Designing an antibody Fv against a plant metallo-beta-lactamase domain

This site posed a mixed chemical problem. Hydrophobic side chains on a helix and a strand lay beside lysines and arginines, so a binder had to cover a greasy surface while accommodating positive charge. The target was a metallo-beta-lactamase domain-containing protein from flowering plants (Mesangiospermae). All structures and binding outcomes here were computed predictions, not assay measurements.

Target sequence: QVIPLPVWHGQGYRSLGFRFGDICYISDVSDIPDETYKLLEDCQLLILDALRPDRSSSTHFGLPRALEEVRKIKPKRTLFTG

Starting Fv, numbered sequentially along each chain: VH: QVQLQESGPGLVKPSETLSLTCTVSGGSISGLFSAWGWIRQPPGKGLEWIGSIYFAELTIYNPSLKSRVTISVDTSKNQFSLKMNSMTAADTAVYYCARLSDGGPPGEVNLGSEYFDYWGQGTLVTVSS VL: QSALTQPPSVSGAPGQRVAISCTGSSASIGAYTNVHWYQQLPRTAPKLLIYGNSNRPSGVPDRFSGSQSGTSASLVITGLQPEDEADYFCQSLDLSLDALVFGTGTKVTVL

Folding the sequences together gives this model.
């Protein structure tokens, strides 16, 4: 029961996060397509890669962009990796 | 232990800009996962959140005040600041700075659990008429 | 914008129990959000009293307790003491406003 979460990883490149029930795991992400937010609804734990604490890179989120996404997704808990 | 102290003028003329500074000691305002906020309280009334700053960069404002508020950081002085334009008599209040926490370990964020664990003493700002 | 609703005042004699309600909506209490409580003694800054619905920070007496059910929260003071005379505010995140919101405040009077 793994739901793939389509995301962008740099310009023109796709990557996948994964959802396991109430847990969403997203790594290697630079942007999230609008339609993917539907798959993120009711997330209890979001594990999100945030390699740069002060800004996003062309291939990865930084902490400020990662927090903006957390505020959109509204998970109960978020664990930043990186 | 973290301590916060507000500073700035106690009197502001109508239509002018309030500028306040919060000096943080016993901790760094640019620390990873750091968050800091401004709250105000008109005399004899309740508390209103003005806005917060995360990671010394990302600002989130109360929607009712967003058009006239700016929060910024000076990491070299370990200070964060509030500017509020177009002040009116309704903006007369005690202004507090405070540290925002969610009780979790570094690297974990629970936005629905955020609270203010350390407060400054507050500074009264009066808008003269 | 919406504040959490609290009674304007409650009172009790020393040793008695008082309760302060904090009522919100499904967007502010009862979703993923916790309720926190602050005590404000006269002419002082607010001080964190309860966080995460029911947790007491170090130094807060166990006569203070918090709970949350549905779209409401409650702060209970048992064994009321004269020094508990203060204003009490609840606070949460309103998910629909994306804003931190405080309650309207309750003055506790010790008779």
């Amino acid at each position: 029961q793994v739901i793939p979460l389509p995301v962008w990883h740099g310009q023109g490149y796709r990557s996948l996060g994964f959802r396991f029930g109430d847990i969403c795991y997203i790594s290697d992400v630079s942007d999230i397509p609008d339609e993917t937010y539907k798959l993120l609804e009711d997330c209890q734990l979001l594990i999100l890669d945030a390699l740069r604490p002060d800004r996003s890179s062309s291939t990865h989120f930084g902490l400020p962009r990662a927090l903006e996404e957390v505020r959109k997704i509204k998970p109960k808990r978020t664990l930043f990796t990186g | 232990q973290v301590q916060l102290q507000e500073s700035g003028p106690g009197l502001v003329k109508p239509s002018e800009t309030l500028s306040l500074t919060c000096t943080v000691s016993g901790g760094s305002i640019s620390g990873l996962f750091s968050a800091w906020g401004w709250i105000r309280q008109p005399p004899g009334k309740g508390l209103e959140w003005i806005g917060s700053i995360y990671f010394a960069e990302l600002t989130i404002y109360n929607p009712s005040l967003k058009s006239r508020v700016t929060i910024s950081v000076d990491t070299s002085k370990n200070q964060f600041s509030l500017k509020m334009n177009s002040m009116t008599a309704a903006d007369t209040a005690v202004y507090y700075c405070a540290r925002l926490s969610d009780g979790g370990p570094p690297g974990e964020v629970n936005l629905g659990s955020e609270y203010f664990d350390y407060w400054g003493q507050g500074t009264l700002v009066t808008v003269s008429s | 914008q919406s504040a959490l609703t609290q009674p304007p005042s409650v009172s009790g004699a020393p040793g008695q129990r008082v309760a302060i309600s904090c009522t919100g909506s499904s967007a502010s209490i009862g979703a993923y959000t916790n309720v926190h409580w602050y005590q404000q003694l006269p002419r002082t800054a607010p001080k964190l009293l309860i966080y995460g619905n029911s947790n007491r920070p170090s130094g807060v007496p166990d006569r203070f307790s918090g709970s949350q059910s549905g779209t409401s929260a409650s702060l209970v003071i048992t064994g009321l003491q004269p020094e508990d005379e203060a204003d009490y505010f609840c606070q949460s995140l309103d998910l629909s406003l994306d804003a931190l919101v405080f309650g309207t405040g309750t003055k506790v009077t010790v008779l």

At the start, heavy-chain CDR-H1 and CDR-H2 covered the target helix around Leu63 and Leu67, while CDR-H3 made backbone hydrogen bonds with the target strand at Thr78 and Phe80. The light chain met target Arg71, Lys74 and Lys76. Each variant was compared with the template, meaning the best design so far.

The first variant combined heavy-chain I60L with light-chain L95V. Ile60 had packed on target Arg71, and Leu95 on target Lys74. This variant was predicted to bind less tightly than the template. It gave no reliable pose, so the cost of these conservative replacements went unexplained.

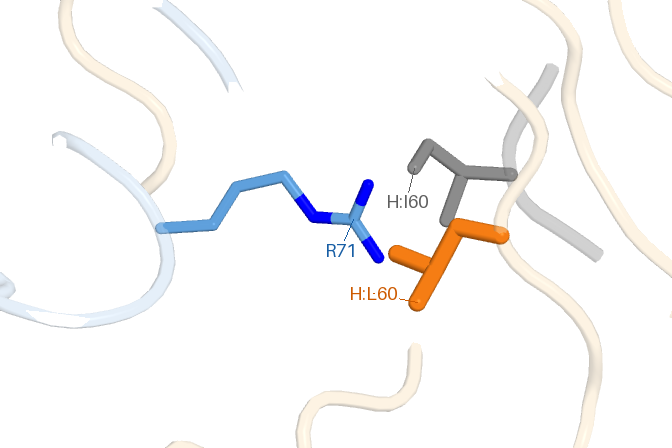
Heavy-chain I60L near target Arg71, with the old side chain gray, the new one orange and the target blue. Each close-up shows one of several predicted models, with close polar atoms joined by dashes; a bond that most other predictions lack is treated as absent in the text.

Heavy-chain I60P came with light-chain Y32A, replacing the isoleucine against target Arg71 and a tyrosine against target Lys76. In the prediction, this looked like a step backward, and the binder could not be placed with confidence. Proline restricts the backbone and alanine removes an aromatic surface, so either might have been responsible.

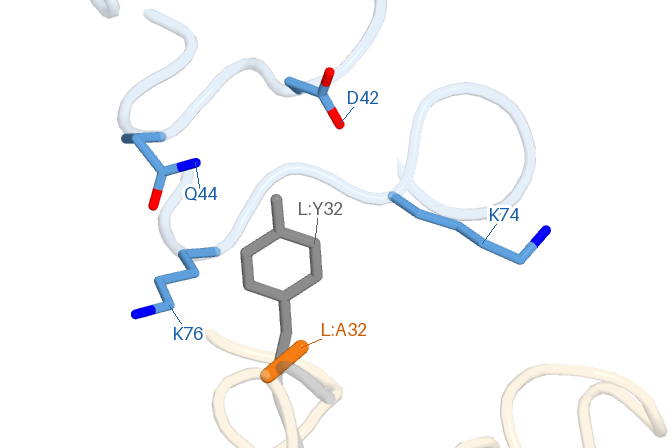
Light-chain Y32A near target Asp42, Gln44, Lys74 and Lys76.

The next variant joined heavy-chain N110E to light-chain Y32R. Asn110 had only grazed target Lys76 and Arg77, while Tyr32 rested on Lys76. The modelled grip was tighter than before, and this became the template. Glu110 formed a salt bridge with Lys76, and Arg32 kept the packing there while hydrogen bonding to the target backbone at Lys74. Heavy-chain Leu111 lost contact with target Leu67. The new polar pairings probably helped, though their contributions could not be separated.

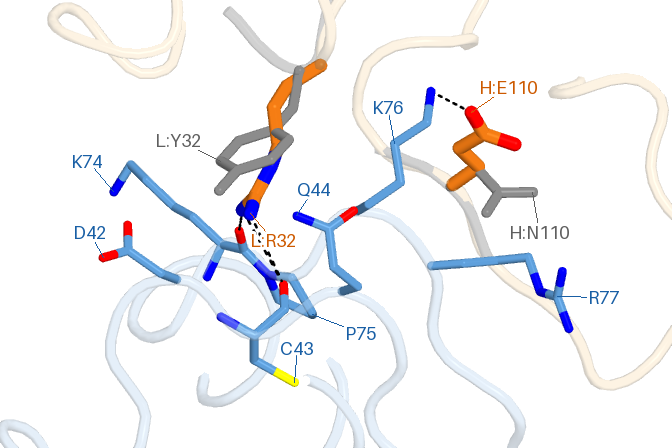
Light-chain Y32R and heavy-chain N110E near target Asp42, Lys74, Lys76 and Arg77.

Heavy-chain E57L and light-chain R32H replaced a glutamate touching target Pro64 and the arginine at target Lys74 and Lys76. They rendered the binder far less potent in predicted binding, with no dependable pose. Histidine may have been too short to reach the target backbone, but losing the glutamate could also have mattered.

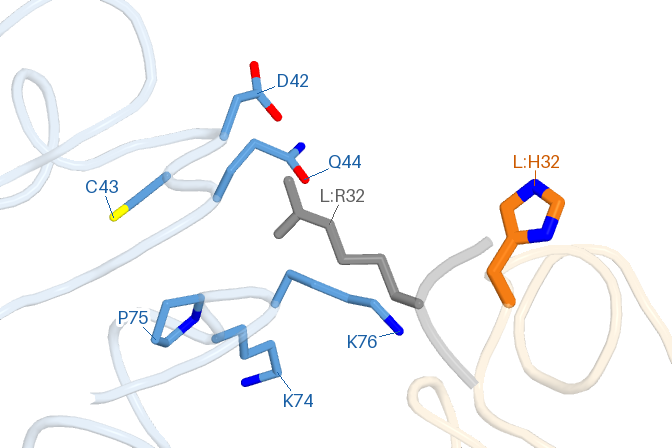
Light-chain R32H, laid onto the earlier design's pose, near target Asp42, Lys74 and Lys76.

Heavy-chain Y54I was paired with light-chain A31G. Tyr54 had packed on target Leu67, and Ala31 had made a backbone hydrogen bond to target Lys76. The computed hold became much looser. Both new residues made only marginal contact. Heavy-chain Glu110 lost its salt bridge, heavy-chain Phe33 left target Leu51, and heavy-chain Leu111 shifted from target Arg71 to Lys74. Reduced coverage of the helix or a more flexible light-chain loop may have unsettled the interface.

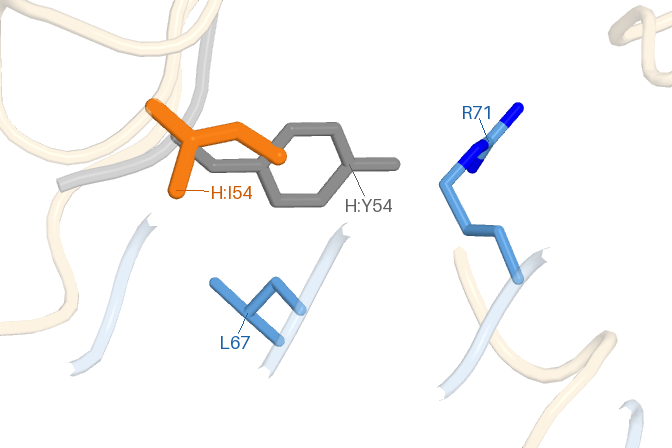
Heavy-chain Y54I near target Leu67 and Arg71.

Heavy-chain V109Y enlarged a CDR-H3 residue that packed on target Phe80 and shared a backbone hydrogen bond with target Thr78. The variant was expected to bind more tightly and became the template. Tyr109 retained those contacts, added packing on target Leu67 and Val70, and hydrogen bonded to target Arg71. Nearby, heavy-chain Leu111 traded Val70 for Lys74. Tyrosine apparently suited the space between strand and helix because it offered a ring to the hydrophobic residues and a polar tip to the arginine.

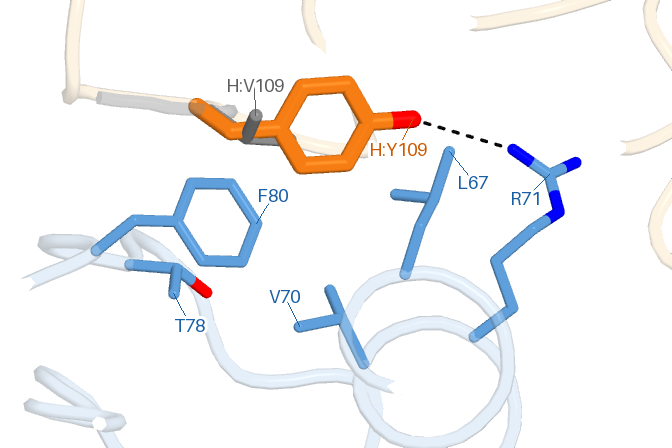
Heavy-chain V109Y among target Leu67, Val70, Arg71, Thr78 and Phe80.

Heavy-chain L58F replaced a CDR-H2 leucine lying on target Pro64, Leu67 and Glu68. The prediction looked like a wash, so the template stayed. The ring also reached target Arg71, but heavy-chain Phe55 lost contact with Pro64, and the two effects may have cancelled.

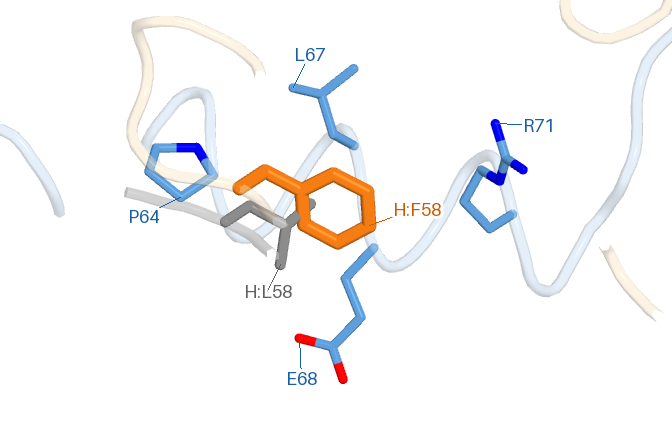
Heavy-chain L58F beside target Pro64, Leu67, Glu68 and Arg71.

Light-chain N55K changed a CDR-L2 residue with no persistent target contact. The modelled grip was no tighter or looser than before. Lysine found no steady partner either, presumably because it lay outside the interface.

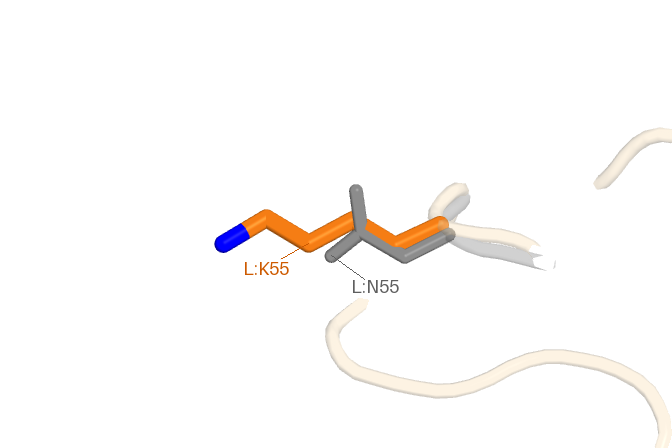
Light-chain N55K, with no target residue close enough to be drawn.

Heavy-chain I60T and Y109I replaced the isoleucine on target Arg71 and the tyrosine spanning strand and helix. Together they made predicted binding far weaker. Thr60 still touched Arg71, but Ile109 kept only the Thr78 and Phe80 contacts, as valine had. Heavy-chain Glu114 also lost a salt bridge to Arg71, and neighbouring packing shifted. Losing the tyrosine's reach was a likely cause, although threonine may have contributed.

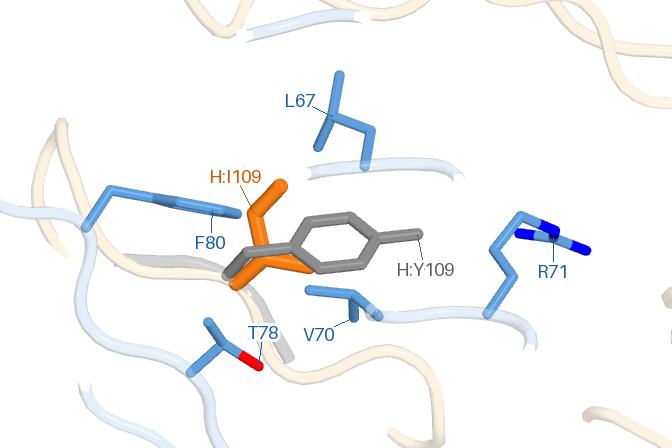
Heavy-chain Y109I among target Leu67, Val70, Arg71, Thr78 and Phe80.

Heavy-chain L111E and E114D altered a leucine packed on target Arg71 and Lys74 and the glutamate paired with Arg71. The effect on the computed hold was a large loosening, and no trustworthy pose emerged. Arginine and lysine have hydrocarbon stems beneath their charges, and position 111 may have needed to cover those stems. The shorter Asp114 might also have fallen short of its partner.

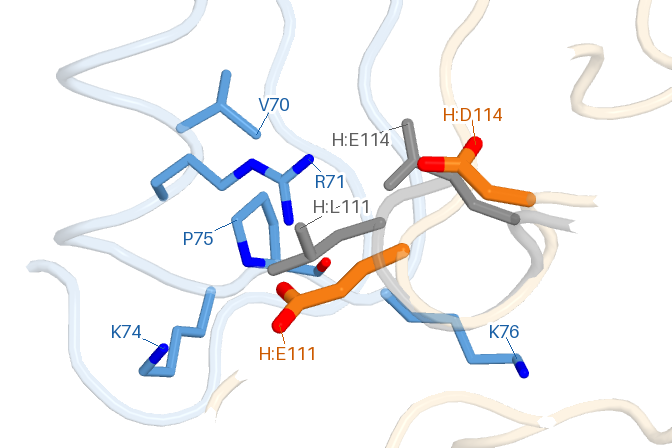
Heavy-chain L111E and E114D near target Val70, Arg71, Lys74 and Lys76.

Heavy-chain Y54L and light-chain L95V changed the residues resting on target Leu67 and Lys74, respectively. The variant was predicted to bind much less tightly, and its placement was uncertain. Both aliphatic replacements of Tyr54 had now fared badly, suggesting a role for the ring. However, neither was tested alone, and L95V had also appeared in an earlier losing pair.

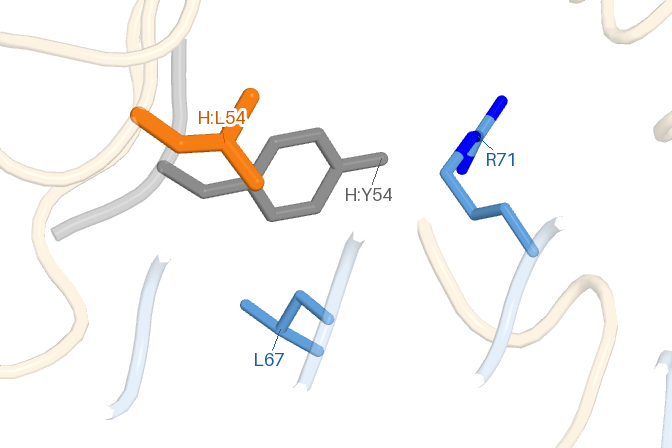
Heavy-chain Y54L near target Leu67 and Arg71.

Heavy-chain L58F returned alongside heavy-chain L111M. Leu58 had lain on target Pro64, Leu67 and Glu68, and Leu111 on target Arg71 and Lys74. This looked like an improvement in predicted binding, and both replacements entered the template. Phe58 again reached Arg71, while Met111 kept the leucine's partners. Since L58F alone had been neutral, the gain probably came from methionine or from the combination. A flexible, unbranched chain may have fitted the basic stems better, though the contacts alone did not explain the gain.

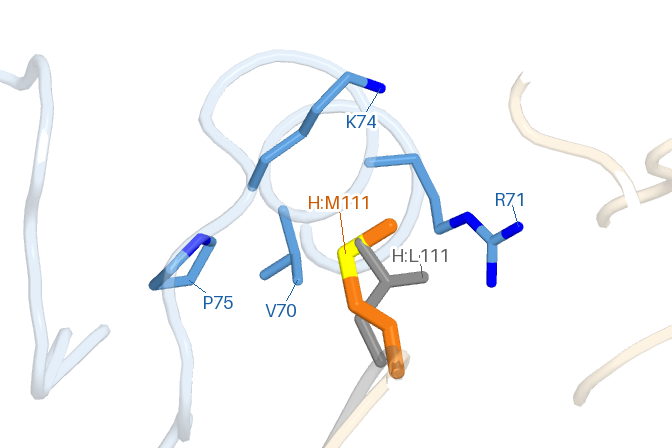
Heavy-chain L111M beside target Val70, Arg71, Lys74 and Pro75.

Heavy-chain L32R replaced a CDR-H1 leucine packed on target Leu63. The modelled grip remained about the same. Arginine kept that contact, touched target Pro53 and hydrogen bonded to the target backbone at Ala50, while heavy-chain Phe33 lost target Leu51. The gains and the loss may have balanced.

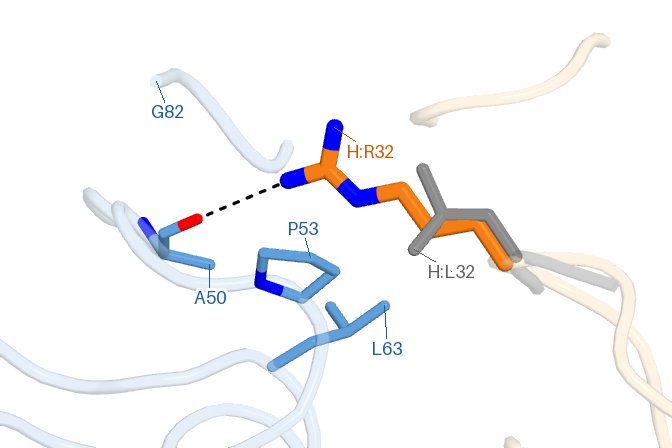
Heavy-chain L32R near target Ala50, Pro53 and Leu63.

Heavy-chain L32R was then combined with heavy-chain E108D. Leu32 had rested on target Leu63, and Glu108 by now only brushed target Arg77, Thr78 and Leu79. The pair left the binder neither more nor less potent in predicted binding. Arg32 packed on Leu63 and target Leu51, hydrogen bonding to the latter's backbone. Asp108 touched Leu79 and formed a salt bridge with Arg77, but heavy-chain Glu110 lost its bridge to target Lys76, so one ion pair seemingly just replaced another.

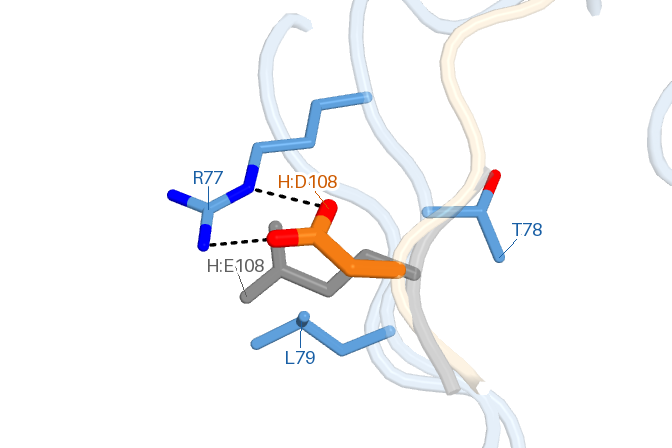
Heavy-chain E108D beside target Arg77, Thr78 and Leu79.

Heavy-chain Y109D and light-chain D98R replaced the tyrosine between the target's strand and helix and an aspartate salt-bridged to target Arg71. The computed hold was far looser, with no credible pose. Either replacement could explain this, since one would put charge against hydrophobic residues and the other would set arginine against arginine.

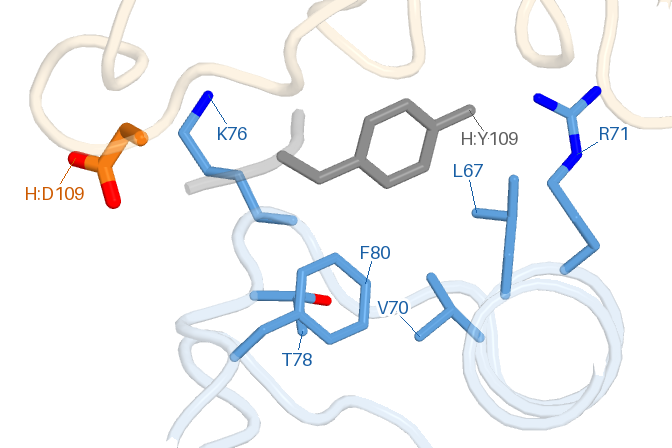
Heavy-chain Y109D, laid onto the earlier design's pose, near target Leu67, Val70, Arg71 and Phe80.

Heavy-chain E108W and E110Q replaced the glutamate brushing the target strand and the one paired with target Lys76. This variant was expected to bind about as tightly as the template, which was retained. Trp108 packed on target Leu45 and Leu79, and Gln110 on target Arg77. New packing may have offset the lost salt bridge, or that bridge may have contributed little.

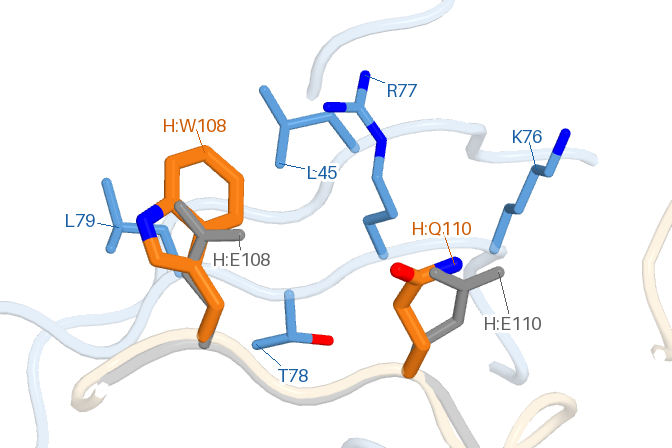
Heavy-chain E108W and E110Q near target Leu45, Lys76, Arg77 and Leu79.

The best design overall carried heavy-chain L58F, V109Y, N110E and L111M, with light-chain Y32R. Its interface was modelled with confidence, and it was predicted to bind far better than the start. In this complex, light-chain Arg32 hydrogen bonded to the target backbone at Asp42, Cys43 and Lys74.

Final Fv: VH: QVQLQESGPGLVKPSETLSLTCTVSGGSISGLFSAWGWIRQPPGKGLEWIGSIYFAEFTIYNPSLKSRVTISVDTSKNQFSLKMNSMTAADTAVYYCARLSDGGPPGEYEMGSEYFDYWGQGTLVTVSS VL: QSALTQPPSVSGAPGQRVAISCTGSSASIGARTNVHWYQQLPRTAPKLLIYGNSNRPSGVPDRFSGSQSGTSASLVITGLQPEDEADYFCQSLDLSLDALVFGTGTKVTVL

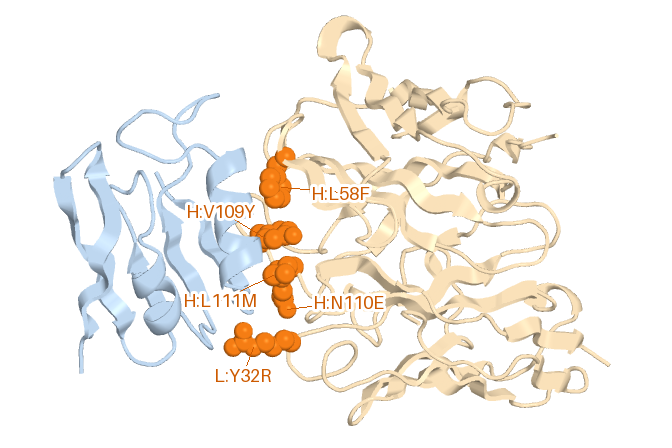
The whole final complex, with the target pale blue, the binder pale orange and the side chains that differ from the start as orange spheres.

The predictions favored, most clearly, tyrosine at heavy-chain 109, joining target Phe80 to Leu67, Val70 and Arg71 while CDR-H3 kept its backbone pairing with the strand. The target helix was best covered by aromatic residues at heavy-chain 33, 54 and 55, and by phenylalanine at 58 together with methionine at 111. Target Arg71 was best served by hydrophobic packing from heavy-chain 60 and 111 and by acids at heavy-chain 114 and light-chain 98. Arginine at light-chain 32 suited the target's loop backbone, and glutamate at heavy-chain 110 suited Lys76, though it appeared replaceable. Heavy-chain 32 and 108 and light-chain 55 tolerated change without gain. On the less certain evidence of paired replacements, the predictions argued against acids at heavy-chain 109 or 111, positive charge facing Arg71, removal of the ring at heavy-chain 54, and changes to heavy-chain Ile60 or light-chain Leu95.